The target was an acyl carrier protein from Bacillaceae.

Target sequence (residues named without a prefix): MLTKENLLESCLNAIGDLKDIEPSRINMEDKIFADLGFDSLSFLELIVTLEFEFDKEFDYLAHETDDFSVGVLIQKISEGQDK

Starting antibody Fv (heavy chain H:, light chain L:, each numbered sequentially): VH: EVQLQESGPSLVKPSQTLSLTCSVTGDSRSFSLDSWIRKFPGNKLEYMGYIDQRGNTDYHPSLKSRISITRDTSKNQYYLQLNSVTTEDTATYYCARHLFDYWGQGTSVTVSS VL: DIVLTQSPATLSVTPGDSVSLSCRASQSVGRTLHWYQQKSHESPRLLIKYASTSVSGIPSRFSGSGSGTDFTLSINSVETEDFGMYFCQQSHSSPVTFGGGTKLEIK

Structure prediction before any mutation:
């Protein structure tokens, strides 16, 4: 079930697994690409991991042009789901 | 409907630079993860590289010294430049948007004296 | 480079048969494996993304399964328009690589 609490937890865990970072060390202000070291392939893998976990589509994120923080990522996923 | 179309020369001499253009129509977004792929005689596919939505590139290691992928978002076009070609670069070249969503019809390029 | 090995190289079937095509990766690619169809003189067409996710506009007779190193594309009740080449592709690790393909042909 997708809730903001479950989404935050799953996002931090998925980022942590993909980048080998303890979830508790990930800050909401960290930039996905600049600070956490994602590239386009690893970002797509993150998105698909979350899609599989929540049985939802988040493909609108694949076309974002700007870097954004973990907090903004969570906000974008949460807002897209209300639709 | 998103459509991609490759354009450029069909014949290039060895040691010259191959330059191709991919024109994108029907997509309201200016860019995404935009790639070039080629198919050699014998049906072998090679992913040459991409330019992502932030302008970062990733190239196949065997091509890294001579490949360049760039784009012009105002024209909704992106480009392949492959320097110092040899006959082994003879292939059908495809452009694609996103790793797997949309493909052009391909353009045949022969490298020959 | 991650090598994708597809088998069989050629698969001869009669329309109506159900078939499975194999793709094996030299190291784990998680679920980040995609399947394409390419008919003569056409561009590749995406059939299945991320191992098992449906693609809009693709007939439901196409399905995918697997994770890690072993992946399968299944075609339930092959139709005459399905004959052609099939490729797998991984995007887990750079460089992005393709398999060598399986030719599906009429028996």
């Amino acid at each position: 079930m997708l809730t903001k609490e479950n989404l935050l937890e799953s996002c931090l865990n998925a980022i942590g697994d993909l980048k080998d970072i303890e979830p508790s060390r990930i800050n909401m202000e960290d930039k996905i690409f600049a600070d956490l070291g994602f590239d386009s392939l690893s970002f797509l893998e993150l998105i698909v991991t979350l899609e599989f976990e929540f049985d939802k589509e988040f493909d609108y994120l694949a076309h974002e042009t700007d870097d954004f923080s973990v907090g903004v990522l969570i906000q974008k996923i949460s807002e897209g789901q209300d639709k | 409907e998103v459509q991609l179309q490759e354009s450029g020369p069909s014949l290039v001499k060895p040691s010259q630079t191959l330059s191709l253009t991919c024109s994108v129509t029907g997509d309201s977004r200016s860019f995404s993860l935009d790639s070039w792929i080629r198919k050699f005689p014998g049906n072998k596919l090679e992913y040459m590289g991409y330019i992502d939505q932030r302008g970062n590139t990733d190239y196949h290691p065997s091509l890294k010294s001579r490949i360049s992928i760039t784009r012009d978002t105002s024209k909704n076009q992106y480009y392949l430049q492959l320097n110092s070609v040899t006959t082994e670069d003879t292939a059908t070249y495809y452009c694609a948007r996103h790793l797997f969503d949309y493909w052009g019809q391909g353009t045949s390029v022969t490298v020959s004296s | 480079d991650i090598v994708l090995t597809q088998s069989p190289a050629t698969l001869s079937v009669t329309p109506g048969d159900s078939v499975s095509l194999s793709c094996r990766a030299s190291q784990s690619v998680g679920r980040t494996l995609h399947w394409y169809q390419q008919k003569s003189h056409e561009s590749p067409r995406l059939l299945i993304k991320y191992a098992s996710t449906s693609v809009s506009g693709i007939p439901s007779r196409f399905s995918g399964s697997g994770s890690g190193t072993d992946f399968t594309l299944s075609i339930n009740s092959v139709e005459t328009e399905d004959f052609g080449m099939y490729f797998c592709q991984q995007s887990h690790s750079s460089p992005v690589t393709f398999g060598g393909g399986t030719k599906l042909e009429i028996k």

All structures and outcomes here were computed predictions, and none was tested experimentally.

## Variant 1: H:F31L

H:F31L, in CDR-H1, ranked better than the starting design and became the current lead. The phenylalanine had rested on Thr65, whereas the leucine lay against Asp59 and Ala62 in a shifted pose. H:Arg29 also gained salt bridges to Glu51 and Glu57, so the benefit may have come partly from bringing this loop toward an acidic patch.

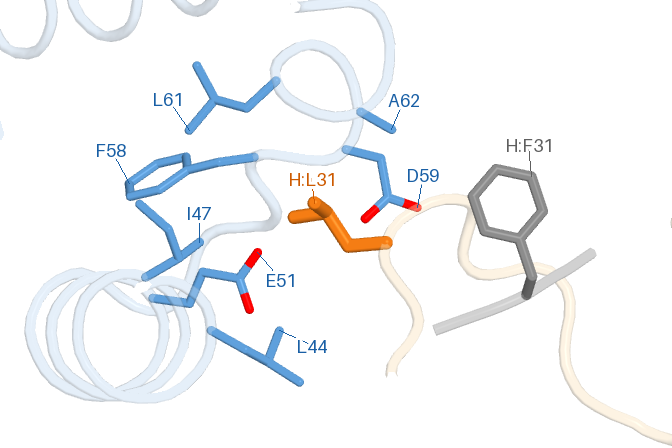
H:F31L near Asp59, Leu61 and Ala62, with the old binder overlaid on the new pose, the old side chain gray, the new one orange and target residues blue. Only one of the repeated predictions is pictured each time, with dashes for its possible hydrogen bonds; some don't hold up in repeat predictions, and the text doesn't count them.

## Variant 2: H:R29N + L:H92N

This pair was predicted to diminish binding. H:Arg29 had formed salt bridges with Glu51, Glu57 and Asp59, but the short, neutral asparagine only grazed Ala62 and His63, and the pose moved. In CDR-L3, L:Asn92 lost the histidine's faint contact with Leu18 and Asp20. The missing charge pairs seemed the likelier cause, though neither mutation was tried alone.

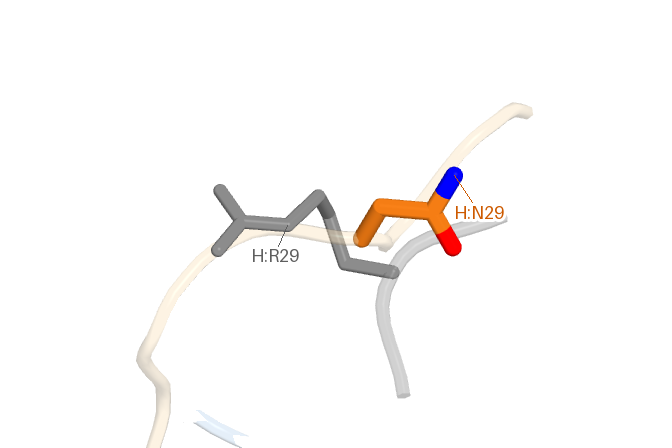
H:R29N, with the old binder overlaid on the new pose and no target residue near enough to draw.

## Variant 3: H:L31I + L:G30Y

Together these mutations ranked worse than the current lead. H:Ile31 kept Ala62 but exchanged Asp59 for Leu61, and H:Arg29 lost its bridge to Glu57. In CDR-L1, where glycine had just brushed Asp20, L:Tyr30 packed against Asp17 and hydrogen-bonded to it. The contacts did not reveal which change was costly.

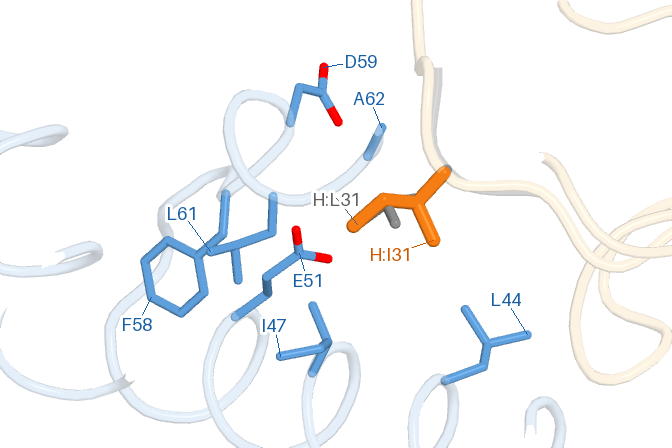
H:L31I beside Asp59, Leu61 and Ala62.

## Variant 4: H:D52S + L:S94K

The combination was computed to be strongly unfavorable. In CDR-H2, H:Asp52 had hydrogen-bonded to Ser40, which the shorter serine hardly reached. L:Lys94 turned a marginal contact with Asp39 into a salt bridge, while H:Ser30 let go of Asp59. The new charge pair may have been poor compensation for the lost hydrogen bonds.

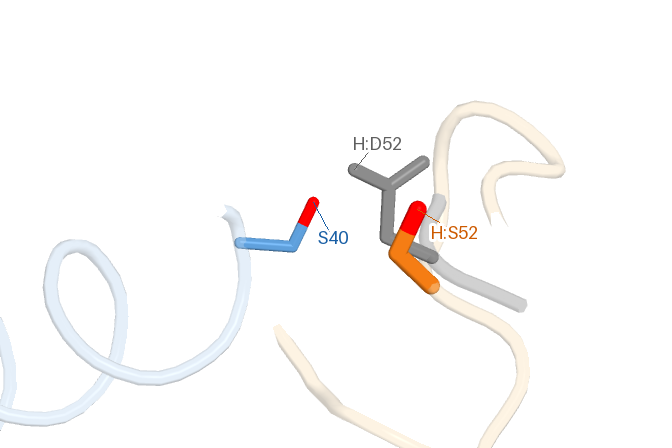
H:D52S next to Ser40.

## Variant 5: L:S91D + L:S94G

These CDR-L3 mutations ranked worse. L:Ser91 had hydrogen-bonded to Glu45; aspartate kept the packing on Leu41 but put a negative charge beside that glutamate, probably repelling it. L:Gly94 gave up a weak contact with Asp39, and H:Leu99 in CDR-H3 came away from Leu44, Glu45 and Val48.

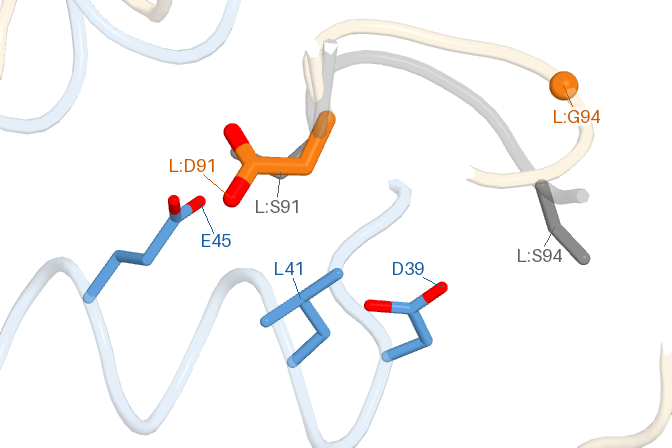
L:S91D + L:S94G with Asp39, Leu41 and Glu45.

## Variant 6: L:T32R

L:T32R, in CDR-L1, left the ranking essentially unchanged and was not kept. Threonine had scarcely reached Leu18 and Glu45. Arginine packed against Leu18 and Ser42 and formed a salt bridge with Glu45, but it also approached Lys19, whose positive charge may have cancelled the gain.

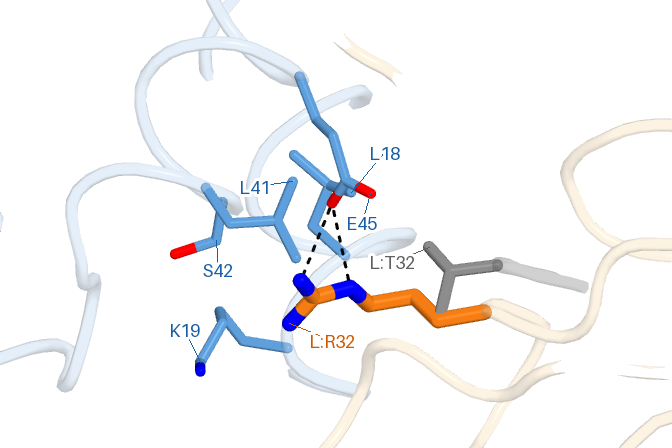
L:T32R among Leu18, Lys19, Ser42 and Glu45.

## Variant 7: L:T32R + L:T53Q

This pairing was predicted to boost binding and became the current lead. In CDR-L2, L:Gln53 reached Phe52, where threonine had made no stable contact. L:Arg32 now bridged Asp17 and Glu45, lay against Leu18 and hydrogen-bonded to Thr49, without the close approach to Lys19. Since the arginine alone had been neutral, adding glutamine made the difference, perhaps partly by letting the arginine settle differently.

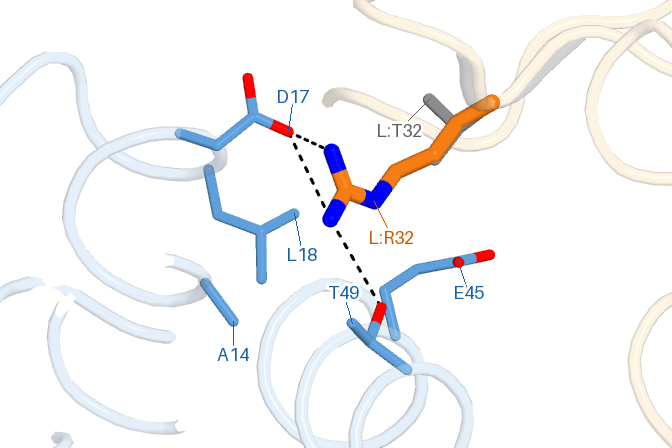
L:T32R with Asp17, Leu18, Glu45 and Thr49, the old binder overlaid on the new pose.

## Variant 8: L:R32K

L:R32K ranked far worse. Lysine preserved the Leu18 contact and the Glu45 salt bridge but lost Asp17 and Thr49, and L:Gln53 slipped off Phe52. Positive charge alone apparently did not suffice: arginine's broad guanidinium group can engage several partners more readily than lysine's single amine.

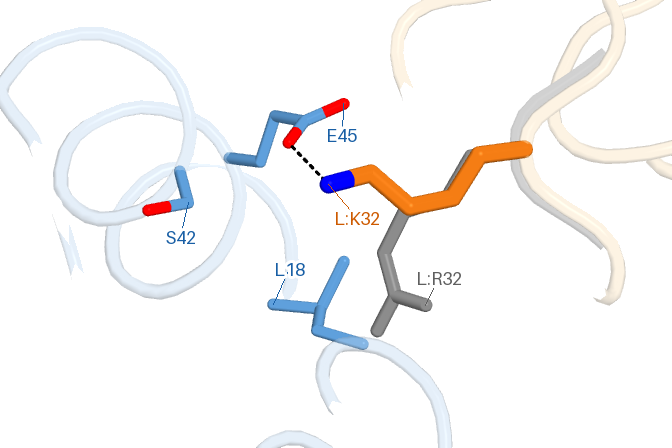
L:R32K with Leu18, Ser42 and Glu45, the old binder overlaid on the new pose.

## Variant 9: H:Q53L + L:Y50V

These changes were computed to be unfavorable. H:Leu53 touched Ala62 just as the glutamine had. L:Tyr50, however, had hydrogen-bonded to Glu45 and packed against it and Val48, whereas valine only skimmed Thr49. L:Arg32 also lost its bridge to Asp17. The contacts pointed toward the light-chain mutation without isolating it.

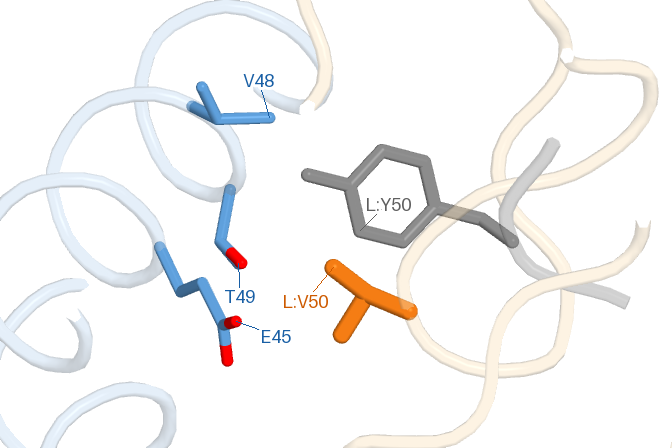
L:Y50V near Glu45, Val48 and Thr49.

## Variant 10: L:Y50N

On its own, L:Y50N was predicted to diminish binding sharply. Asparagine still hydrogen-bonded to Glu45 but lacked the ring's packing against Glu45 and Val48. L:Arg32 lost Thr49 and L:Gln53 lost Phe52, suggesting that the tyrosine's bulk both covered this helix and supported neighboring contacts.

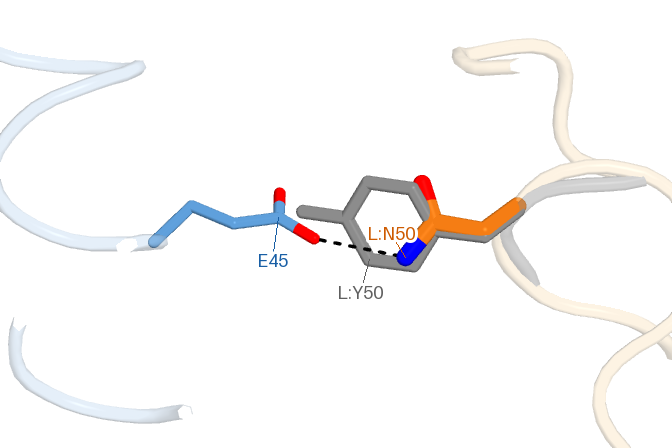
L:Y50N beside Glu45, the old binder overlaid on the new pose.

## Variant 11: H:R29N + H:L31M

This CDR-H1 pair ranked far worse. In the current lead, H:Arg29 bridged Glu51 and Asp59 while H:Leu31 sat against Ile47 and Ala62. The variant could not be placed reliably on the target, so it offered no new contacts to explain the drop.

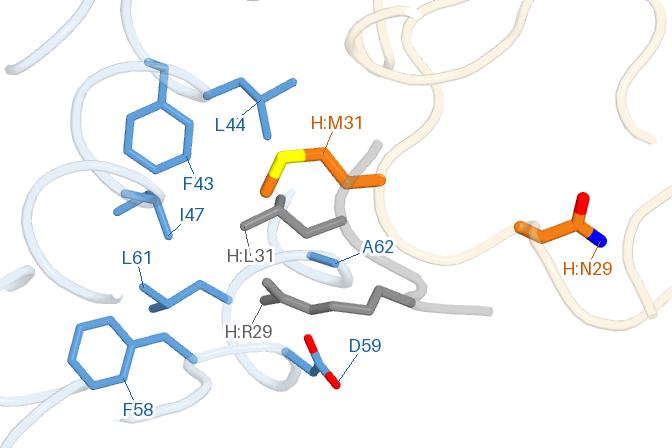
H:R29N + H:L31M, with target residues including Ile47, Asp59 and Ala62.

## Variant 12: H:D34W + L:H92R

The two mutations were computed to be favorable, and both passed into the current lead. L:His92 had simply rested on Leu18. Arginine kept that contact and added a salt bridge to Asp20 and hydrogen bonds to the backbone of Asp17 and Leu18, a natural fit for a cation at a helix's C-terminal end. Neither H:Asp34 nor H:Trp34 made steady contact with the target, but an indirect contribution remained possible, since the backbones of H:Ser30 and H:Leu31 gained hydrogen bonds to Asp59.

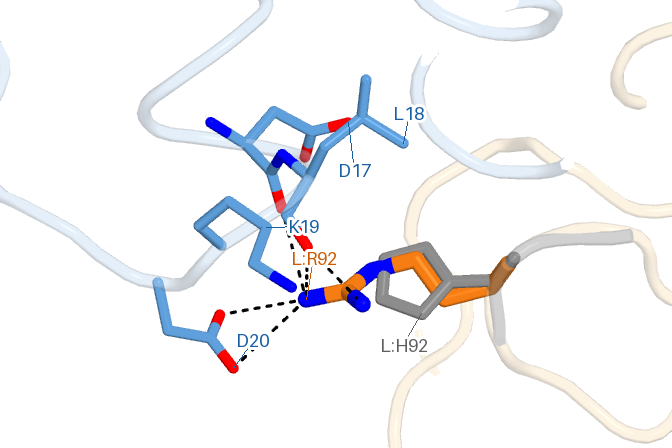
L:H92R with Asp17, Leu18, Lys19 and Asp20.

## Variant 13: H:S30K + H:L33W

With these mutations the design ranked far worse. H:Lys30 retained the backbone hydrogen bond to Asp59, and H:Trp33 covered Ser40, Leu41 and Leu44 as leucine had. H:Leu31 lost its packing on Leu44, as did H:Asp52 on Ser40. The indole may have crowded its neighbors, but the contacts did not account for so large a drop.

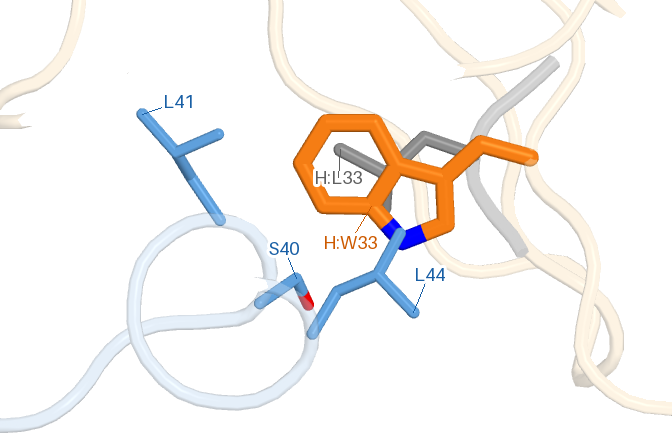
H:L33W against Ser40, Leu41 and Leu44.

## Variant 14: H:S30E + H:R54H

This variant ranked about level with the current lead, which stayed in place. H:Glu30 kept the backbone bond to Asp59 and added a hydrogen bond to His63, but brought its negative charge near Asp59. H:His54 still lay on Thr65, trading arginine's bond to that residue's backbone for bonds to the backbone of Ala62 and Glu64. Gains and losses plausibly balanced.

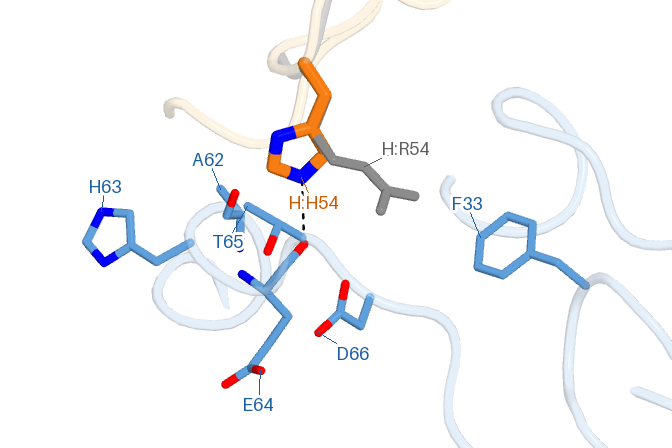
H:R54H near Ala62, Glu64 and Thr65.

## Variant 15: H:R54F + L:S94P

These substitutions were predicted to diminish binding greatly. H:Phe54 stayed against Thr65 but could not hydrogen-bond to its backbone, and L:Pro94 lost the serine's hydrogen bond to Asp39. Either lost bond could have mattered, as could proline's constraint on CDR-L3.

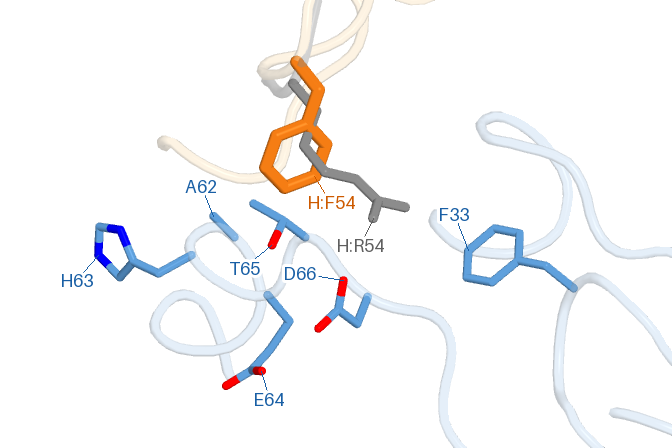
H:R54F near Phe33, Thr65 and Asp66.

## The final design

Variant 12 was the best overall. It carried H:F31L + H:D34W + L:T32R + L:T53Q + L:H92R and ranked far better than the start, with a confidently predicted interface.

Final sequence: VH: EVQLQESGPSLVKPSQTLSLTCSVTGDSRSLSLWSWIRKFPGNKLEYMGYIDQRGNTDYHPSLKSRISITRDTSKNQYYLQLNSVTTEDTATYYCARHLFDYWGQGTSVTVSS VL: DIVLTQSPATLSVTPGDSVSLSCRASQSVGRRLHWYQQKSHESPRLLIKYASQSVSGIPSRFSGSGSGTDFTLSINSVETEDFGMYFCQQSRSSPVTFGGGTKLEIK

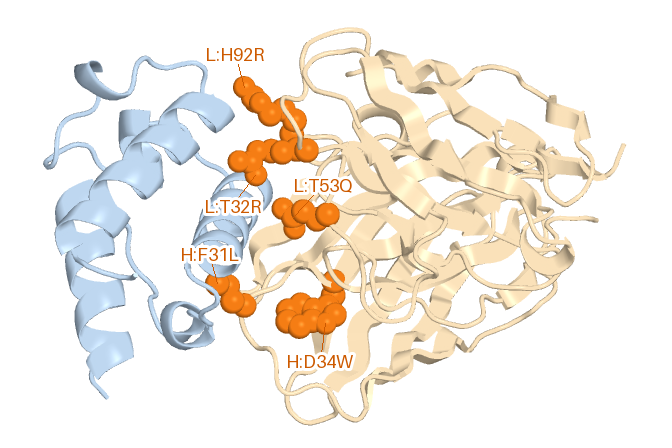
The final complex, with the target pale blue, the binder pale orange and the mutated side chains as orange spheres.

## What the target wanted

The predictions favored arginines that could reach several partners on this acidic surface: H:Arg29 at Glu51 and Asp59, L:Arg92 at Asp20 and the nearby backbone, and L:Arg32 at Asp17 and Glu45, accompanied by L:Gln53 on Phe52. They favored leucines at H:31 and H:33 over the patch formed by Leu41, Leu44 and Ile47, and the ring of L:Tyr50 over Glu45 and Val48. Hydrogen-bonding side chains at H:52, H:54, L:91 and L:94 completed the preferred interface.

The clearest changes to avoid were lysine at L:32 and a small replacement for L:Tyr50. Paired mutations also argued, less directly, against removing the charge at H:29, placing an acid beside Glu45, enlarging H:Leu33, or giving up the hydrogen bonds to Ser40, Asp39 and the backbone around Thr65.